A minibinder against a PAS domain-containing protein

The target was a PAS domain-containing protein from Acetobacteraceae, or possibly one domain of it.

Target sequence: MTWLPYQRPSSLRALLRTPVLRNLHEAWSGFGSAWHLPTVDQMDAGAPDWDELSLAEVVRHQGSPAFRLVRVGAALSQRAGRPLLEEWIGAAPPHPAEDPLGGAAYAYGRCLATAKPSHEYGHFDFGDGPPLLFERLLLPLGQGLTPTHILCGAVFSGAP

Starting binder sequence: QKMTEEEIEKYKELYYELLQAYFAFKFVKAENKDDEDSEEVKEAKEDFLKALESFLSFLWYVFN

The predicted pose of the binder on its target:
Amino acid sequence: MTWLPYQRPSSLRALLRTPVLRNLHEAWSGFGSAWHLPTVDQMDAGAPDWDELSLAEVVRHQGSPAFRLVRVGAALSQRAGRPLLEEWIGAAPPHPAEDPLGGAAYAYGRCLATAKPSHEYGHFDFGDGPPLLFERLLLPLGQGLTPTHILCGAVFSGAP
Amino acid sequence: QKMTEEEIEKYKELYYELLQAYFAFKFVKAENKDDEDSEEVKEAKEDFLKALESFLSFLWYVFN
Repeated sequence: MTWLPYQRPSSLRALLRTPVLRNLHEAWSGFGSAWHLPTVDQMDAGAPDWDELSLAEVVRHQGSPAFRLVRVGAALSQRAGRPLLEEWIGAAPPHPAEDPLGGAAYAYGRCLATAKPSHEYGHFDFGDGPPLLFERLLLPLGQGLTPTHILCGAVFSGAP
Repeated sequence: QKMTEEEIEKYKELYYELLQAYFAFKFVKAENKDDEDSEEVKEAKEDFLKALESFLSFLWYVFN
């Protein structure tokens, strides 16, 4: 079998499919530059719709990053059927085989490490009904080039 | 047979890209009401199959 390396488009603009996420990325791009990330206050004033957004604070625990939800949109909380505030993303992965390459912890960690937007597809199990497919955009926010928060936007679609 | 640290990192990268292409394909299908004739669905399917081929090629290389 002859094998060619897979190559994805490099432009985030070309990869974003939903208008909500495109608009979110445009707002983020408008406040930031090569020299500084947008701040939480700038995105709070400029983001188009916070009902579907969540904001995680980057916390350093024993040398490892962790992510604590410090703001959760009302529609997202309603969809989850429970409060999500103060929940954690990015608890240390238990085993490579149990979180091999696509979980939320990996995506948030990569966003922090690169200080660049991260774009993912996946599914999320809200615990009631089948898991929902999503397109998700993670945006680093902070001071200068140091991320202090990660803003998440997600659009959910049918079951997997 | 053990993988090197470099091979483990490459495995993680390729597997992540495979999962992303898979879920992108499923998301696009759902958004297009499972219309396999849609150009958007066809493109996402092709991207998934290419990612699968890359992943399988890597596994063959490491274990042969």

All structures and effects on binding described here were computed, not measured.

The first variant was K26L+A51V. In the binder's first helix, Lys26 lay against target Leu133 and Pro160, and in its second helix, Ala51 touched target Tyr6. Predicted binding rose, and this became the best design so far. Leu26 stayed against Leu133, while Val51 reached target Arg8 as well as Tyr6. Extra nonpolar surface may have suited either site, but the swaps were not tested apart.

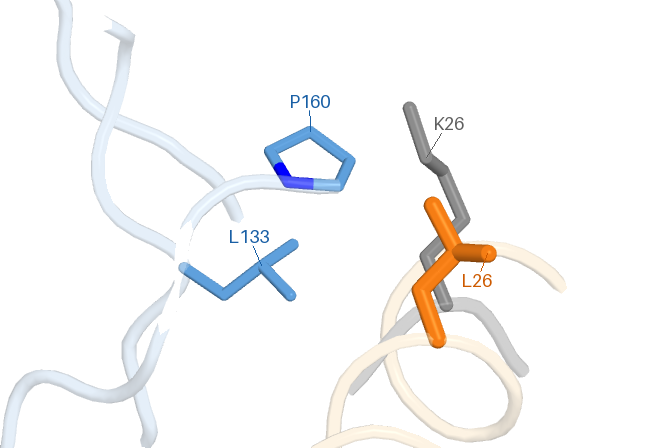
K26L beside target Leu133 and Pro160, with the old side chain gray, the new one orange and target residues blue. Each close-up shows one of several predicted models, with close polar atoms joined by dashes; a bond that most other predictions lack is treated as absent in the text.

Next came K29E+E31M. Binder Lys29 had no lasting contact with the target, whereas Glu31 hydrogen-bonded to target Ser157. Modelled binding was neither stronger nor weaker than in the best design so far, and the swaps were set aside. Glu29 also stayed clear, and Met31 only grazed target Thr18 and Ser157, suggesting that the hydrogen bond was dispensable.

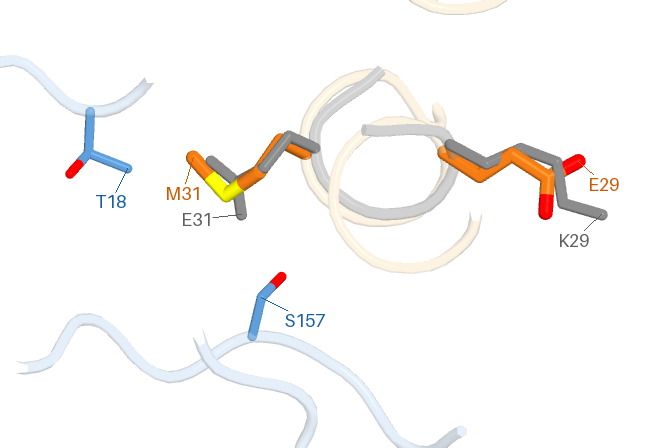
K29E+E31M, with target Thr18 and Ser157.

In A21N+E31R+D47S, binder Glu31 was replaced along with Ala21, which grazed target Arg8, and Asp47, which bonded to target Tyr6 and Arg8 and touched Leu12. The change seemed to do nothing for predicted binding and was not kept. Arg31 hydrogen-bonded to target Thr18 and the Arg17 backbone, but Ser47 only brushed Tyr6 and Asn21 found no partner. Gains and losses may have cancelled, or each may have mattered little.

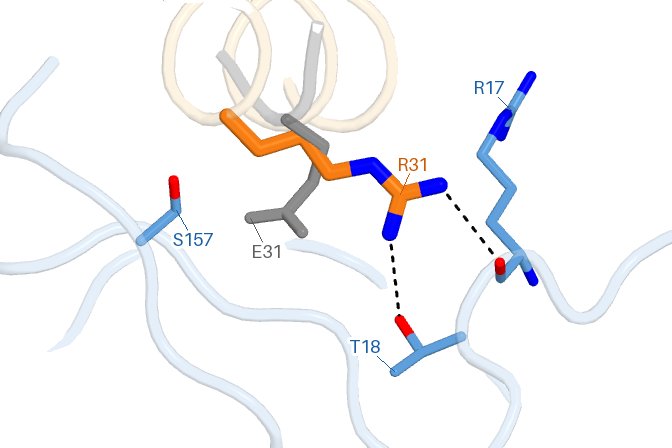
E31R, with target Arg17, Thr18 and Ser157.

E31D+E40D+W60Y altered binder Glu31, Glu40 and Trp60, which met target Ser157, Arg17 and Met1 respectively. The predicted direction for binding was downward, and the variant was discarded. The shorter aspartates scarcely reached their partners, losing a hydrogen bond and a salt bridge, and Tyr60 had no stable contact. The losses may have added up, though none could be singled out.

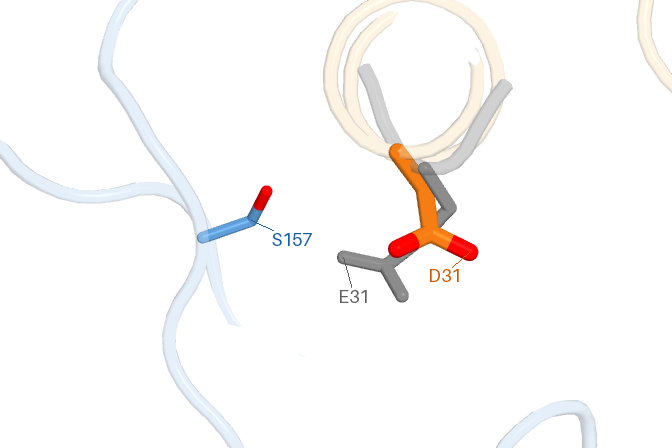
E31D, with target Ser157.

F27Y+D47Y put a tyrosine in each helix. Binder Phe27 had nestled among target Thr18, Tyr121, Leu133, Phe134, Glu135 and Ser157, and Asp47 had bonded to target Tyr6 and Arg8. Binding dropped in the model, so neither swap was kept. Tyr27 occupied much the same site, trading Thr18 for Arg17, and Tyr47 lay against target Arg8, Pro9 and Leu12. The cost could have come from crowding a hydroxyl into the Phe27 site or from losing the aspartate's polar bonds in this background.

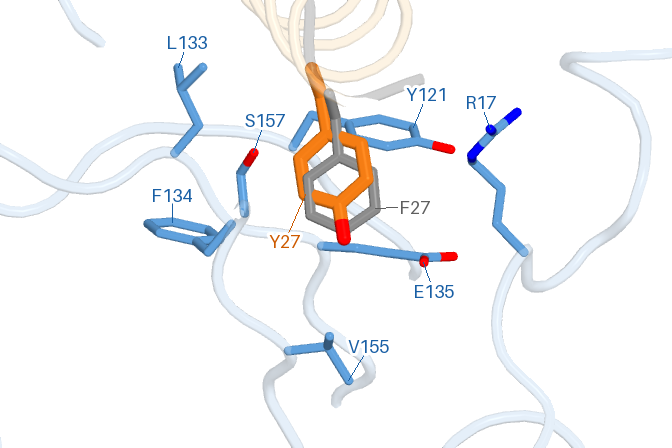
F27Y, with target residues including Arg17, Tyr121, Leu133 and Phe134.

E17D+F23Y changed binder Glu17, then in marginal contact with target Arg8, and Phe23, which lay along target Tyr121, Gly122, His123 and Leu133. The expected effect on binding was negligible, and the best design so far stood. Tyr23 preserved the ring's packing and added a hydrogen bond to His123, while Asp17 fell out of contact. The hydroxyl appeared to fit, without a net benefit in this pairing.

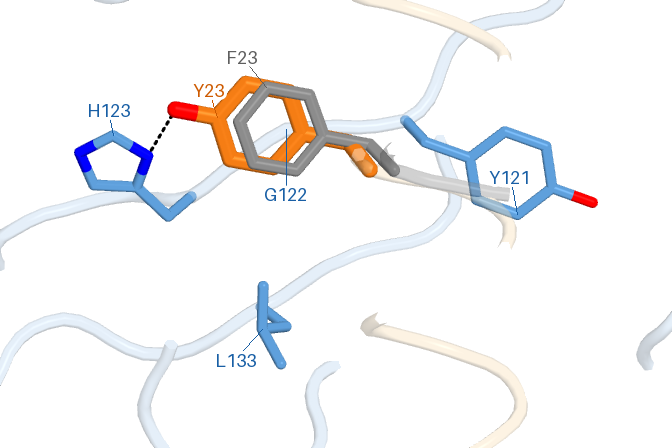
F23Y, with target Tyr121, Gly122, His123 and Leu133.

F23Y+A24E combined that same tyrosine with a swap at binder Ala24, which touched target Tyr121. The change seemed to help predicted binding, and both swaps were carried forward. Tyr23 again bonded to target His123, and Glu24 kept the Tyr121 contact while forming salt bridges to target Arg8 and Arg17. Since F23Y had brought no gain alongside E17D, placing an acid by these arginines was the likelier cause, although A24E was never tested alone.

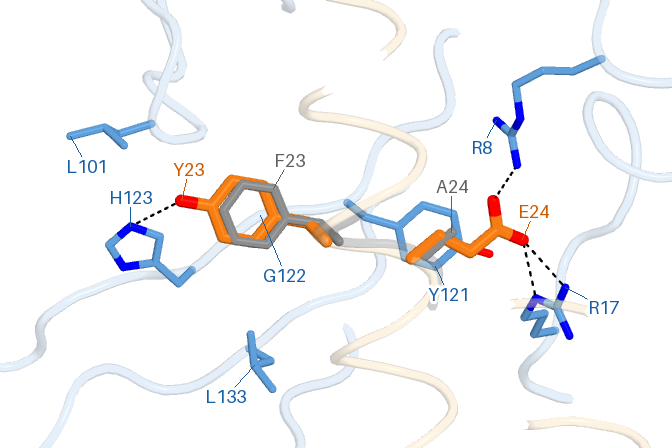
F23Y+A24E, with target residues including Arg8, Arg17, Tyr121 and His123.

E9T+E31H replaced binder Glu9, which had no regular partner, and Glu31, still bonded to target Ser157. On balance, computed binding stayed level, and the swaps were left behind. Thr9 skimmed target His95, and His31 skimmed target Thr18 and Ser157. Once more, the Glu31 hydrogen bond appeared to contribute little.

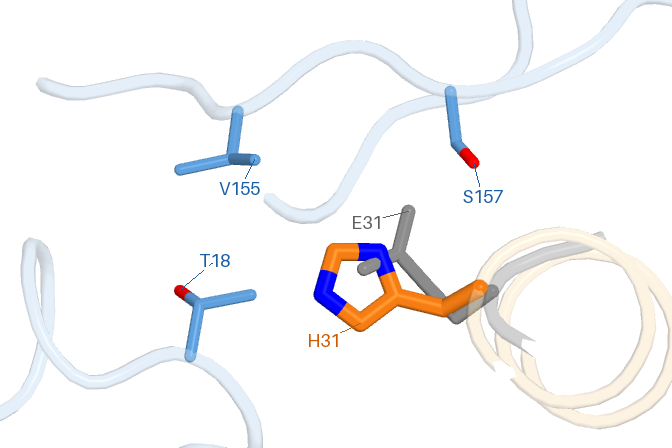
E31H, with target Thr18, Val155 and Ser157.

L19M+E40K changed binder Leu19, which made no persistent contact, and reversed the charge of Glu40, a salt-bridge partner of target Arg17. Modelled binding held steady, and the variant was not adopted. Met19 reached target Leu101, while Lys40 hardly met Arg17. Either that salt bridge was worth little or the methionine's packing made up for it.

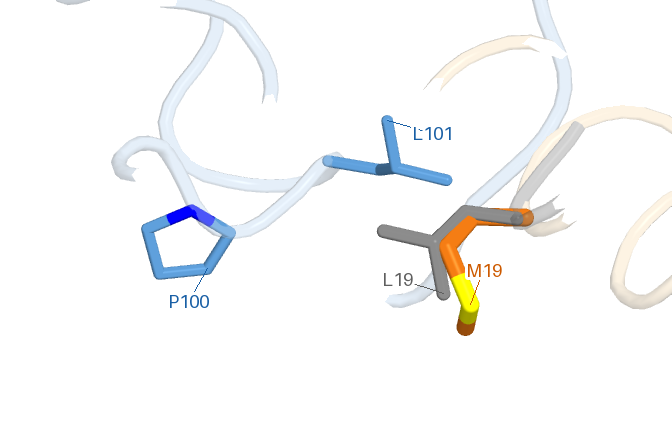
L19M, with target Pro100 and Leu101.

M3L+D47Y+W60D followed. Binder Met3 sat in a loop without a stable target contact, Asp47 engaged target Tyr6, Arg8 and Leu12, and Trp60 touched target Met1. Binding was predicted to get stronger, making this the best design so far. Leu3 and Asp60 stayed clear of the target, Tyr47 rested on Tyr6 and Arg8, and binder Glu43 gained salt bridges to target Arg8 and Arg17. Ring packing and the new charge pairs offered a plausible reason, though no swap was isolated. The result also cast suspicion on F27Y in the earlier pairing with D47Y.

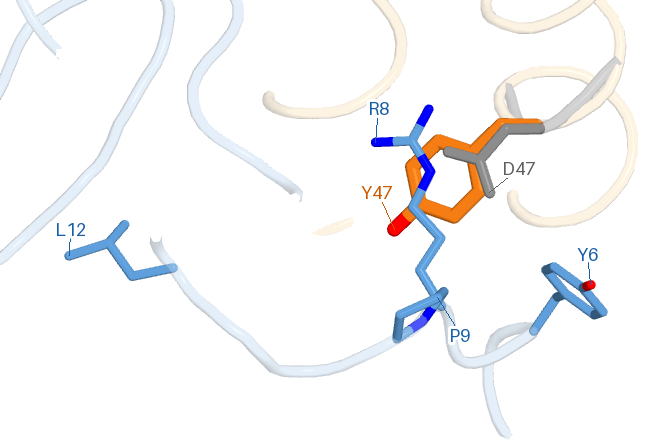
D47Y, with target Tyr6, Arg8, Pro9 and Leu12.

E31F+E40Q removed the binder acids that bonded to target Ser157 and Arg17 respectively. The change seemed to make no difference to predicted binding and was not retained. Phe31 leaned on target Thr18, and Gln40 held Arg17 through a hydrogen bond. Neither position appeared to need a negative charge.

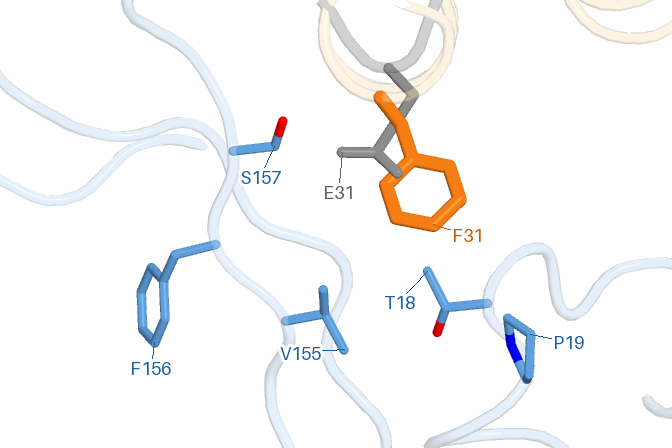
E31F, with target residues including Thr18, Val155 and Ser157.

L14M+E24N+F58Y altered binder Leu14 and Phe58, both against target Trp3, and Glu24, which bridged target Arg8 and Arg17. The computed direction for binding was steeply downward, and the variant was rejected. Asn24 hydrogen-bonded to target Tyr121, but the salt bridges at binder positions 24 and 43 vanished. Met14 left Trp3, while Tyr58 remained on it. Loss of the charge network probably mattered, perhaps compounded by poorer packing at Trp3.

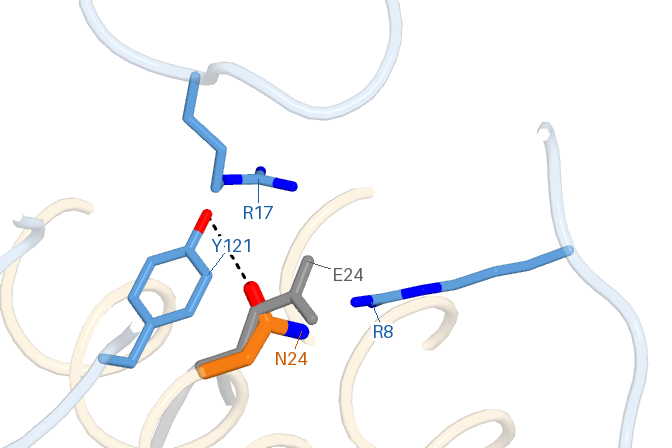
E24N, with target Arg8, Arg17 and Tyr121.

F27R+F58Q exchanged binder Phe27, whose site around target Tyr121 and Leu133 now included Val155, and Phe58, the neighbor of target Trp3. Predicted binding fell sharply, and the swaps were dropped. The binder could not be placed reliably, so there were no new contacts to interpret. A charge in the largely nonpolar Phe27 site could have been costly, as could losing the ring beside Trp3.

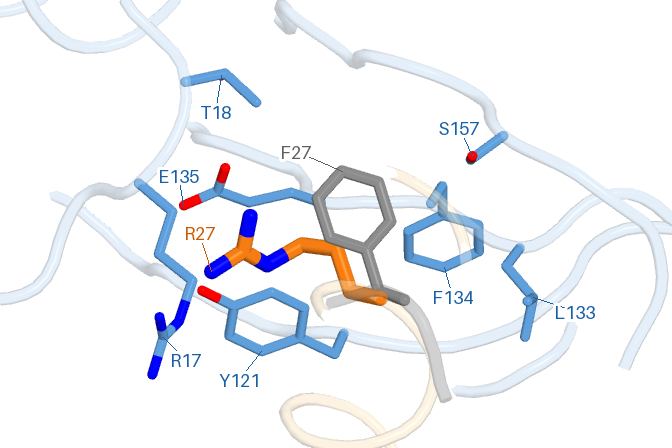
F27R laid onto the earlier design's pose, with target residues including Tyr121, Leu133 and Glu135.

E13V+Q20D+L26F lay wholly in the binder's first helix. Glu13 grazed target His95, Gln20 touched target Glu120 and hydrogen-bonded to the Tyr121 backbone, and Leu26 met target Leu133 and Pro160. The likely effect was much weaker binding, according to the prediction, and the best design so far stood. No trustworthy bound arrangement emerged to show why. Asp20 may have been too short for the backbone bond and repelled by Glu120, or Phe26 too bulky.

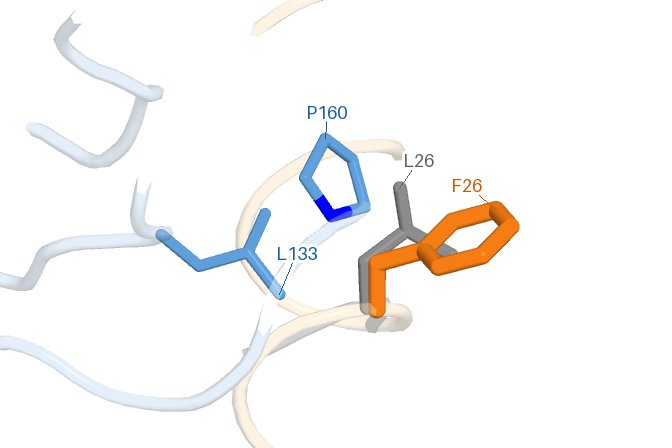
L26F laid onto the earlier design's pose, with target Leu133 and Pro160.

L14S+E24R+S54P replaced binder Leu14 at target Trp3, Glu24 at the target arginines, and Ser54, which lightly met the target loop from Trp3 to Tyr6. The change seemed to hurt modelled binding and was not kept. The binder shifted, Ser14 and Pro54 lacked stable contacts, and Arg24 brought a positive charge close to target Arg17. Repulsion was a reasonable explanation, although proline might also have distorted the second helix.

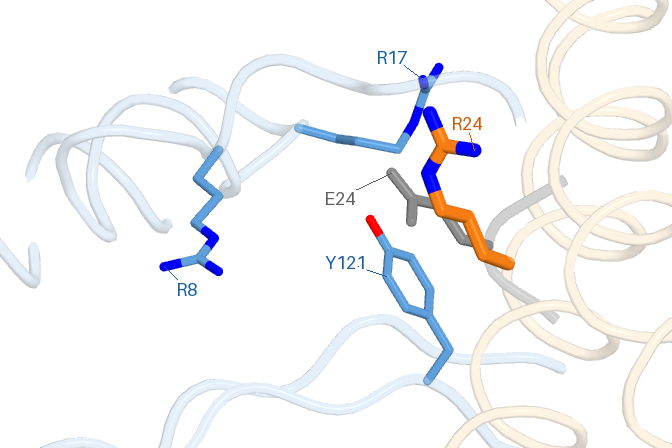
E24R, with target Arg8, Arg17 and Tyr121.

K12D+F27I changed binder Lys12, which touched target His95 and formed a salt bridge with Glu98, together with Phe27 on the target's strands. Overall, predicted binding moved far downward, and the variant was discarded. With no dependable placement of the binder, the cause remained uncertain. Asp12 might have repelled Glu98, and branched isoleucine might have filled a flat ring's space poorly.

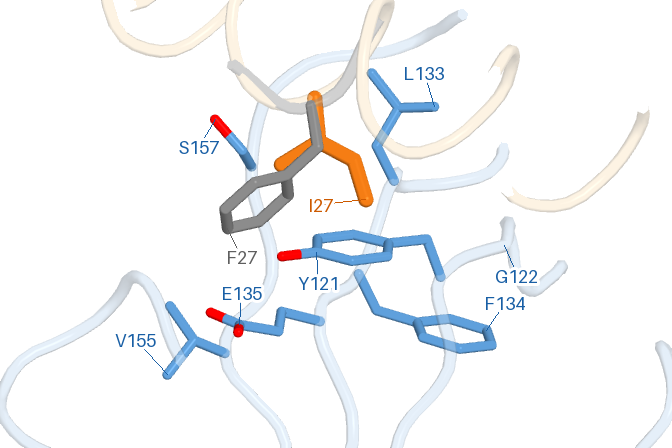
F27I laid onto the earlier design's pose, with target residues including Tyr121, Leu133 and Val155.

F27Y+F58L revisited the binder rings that lay against the target's strands and Trp3 respectively. Binding dropped in the calculation, and neither swap was adopted. Tyr27 hydrogen-bonded to target Thr18 but no longer packed against Val155, Leu58 lost Trp3, and binder Glu43 lost its salt bridges. The hydroxyl may have disturbed a close fit, though the smaller residue at 58 could have shared the blame.

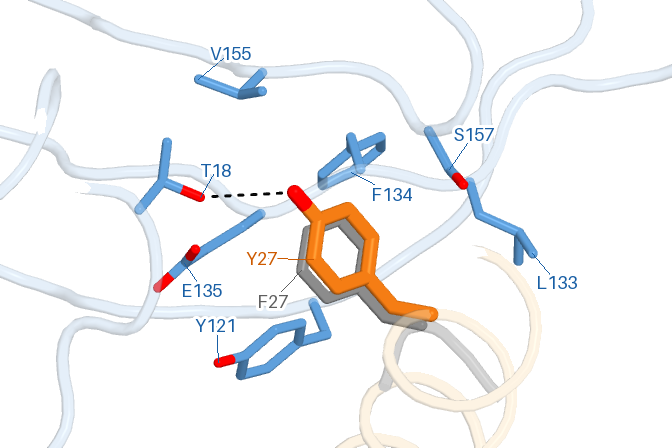
F27Y, with target residues including Thr18, Tyr121, Leu133 and Val155.

F27M+F58H replaced the same binder rings at the same target sites. Binding was expected to get far weaker, and the swaps were not kept. Met27 retained most of the old ring's neighbors apart from target Thr18, His58 did not hold target Trp3, and binder Leu26 and Glu31 slipped from target Pro160 and Ser157 respectively. A flexible chain and a smaller, polar ring were probably poor substitutes for the phenylalanines, but their shares could not be separated.

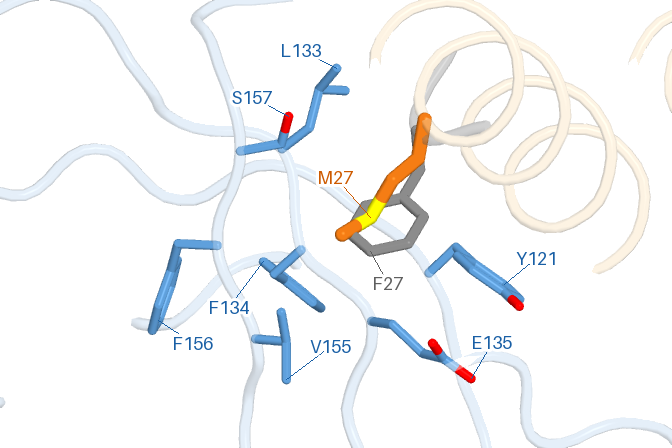
F27M, with target residues including Tyr121, Leu133, Phe134 and Val155.

The best design overall carried M3L+F23Y+A24E+K26L+D47Y+A51V+W60D. Its predicted binding was far better than that of the starting design, and its interface was modelled with confidence.

Final binder sequence: QKLTEEEIEKYKELYYELLQAYYEFLFVKAENKDDEDSEEVKEAKEYFLKVLESFLSFLDYVFN

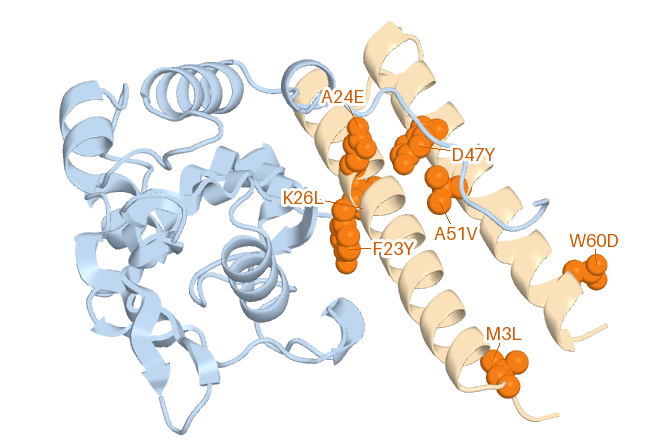
The whole final complex, with the target pale blue, the binder pale orange and side chains that differ from the start as orange spheres.

The predictions favored a binder that laid its first helix across the target's strands. There, binder Phe27 sat among target Tyr121, Leu133, Phe134 and Val155, flanked by an aromatic ring at binder position 23, leucine at 26, and Gln20 bonded to the target backbone. They also favored acids at binder positions 24 and 43 facing target Arg8 and Arg17, Tyr47 against target Tyr6 and Arg8, and nonpolar Leu14 and Phe58 around target Trp3. Binder positions 31 and 40 accepted varied side chains, and extra hydrogen bonds did not reliably improve predicted binding.

The changes to avoid, by the same predictions, were replacing binder Phe27 or Phe58, even with tyrosine, and neutralizing or reversing the charge at position 24. Aspartate at binder position 12 or 20, near target glutamates, and proline in the second helix also appeared only in poorer variants. Each of these swaps came with others, so the individual preferences remained inferences, best supported at positions 24, 27 and 58, where several variants agreed.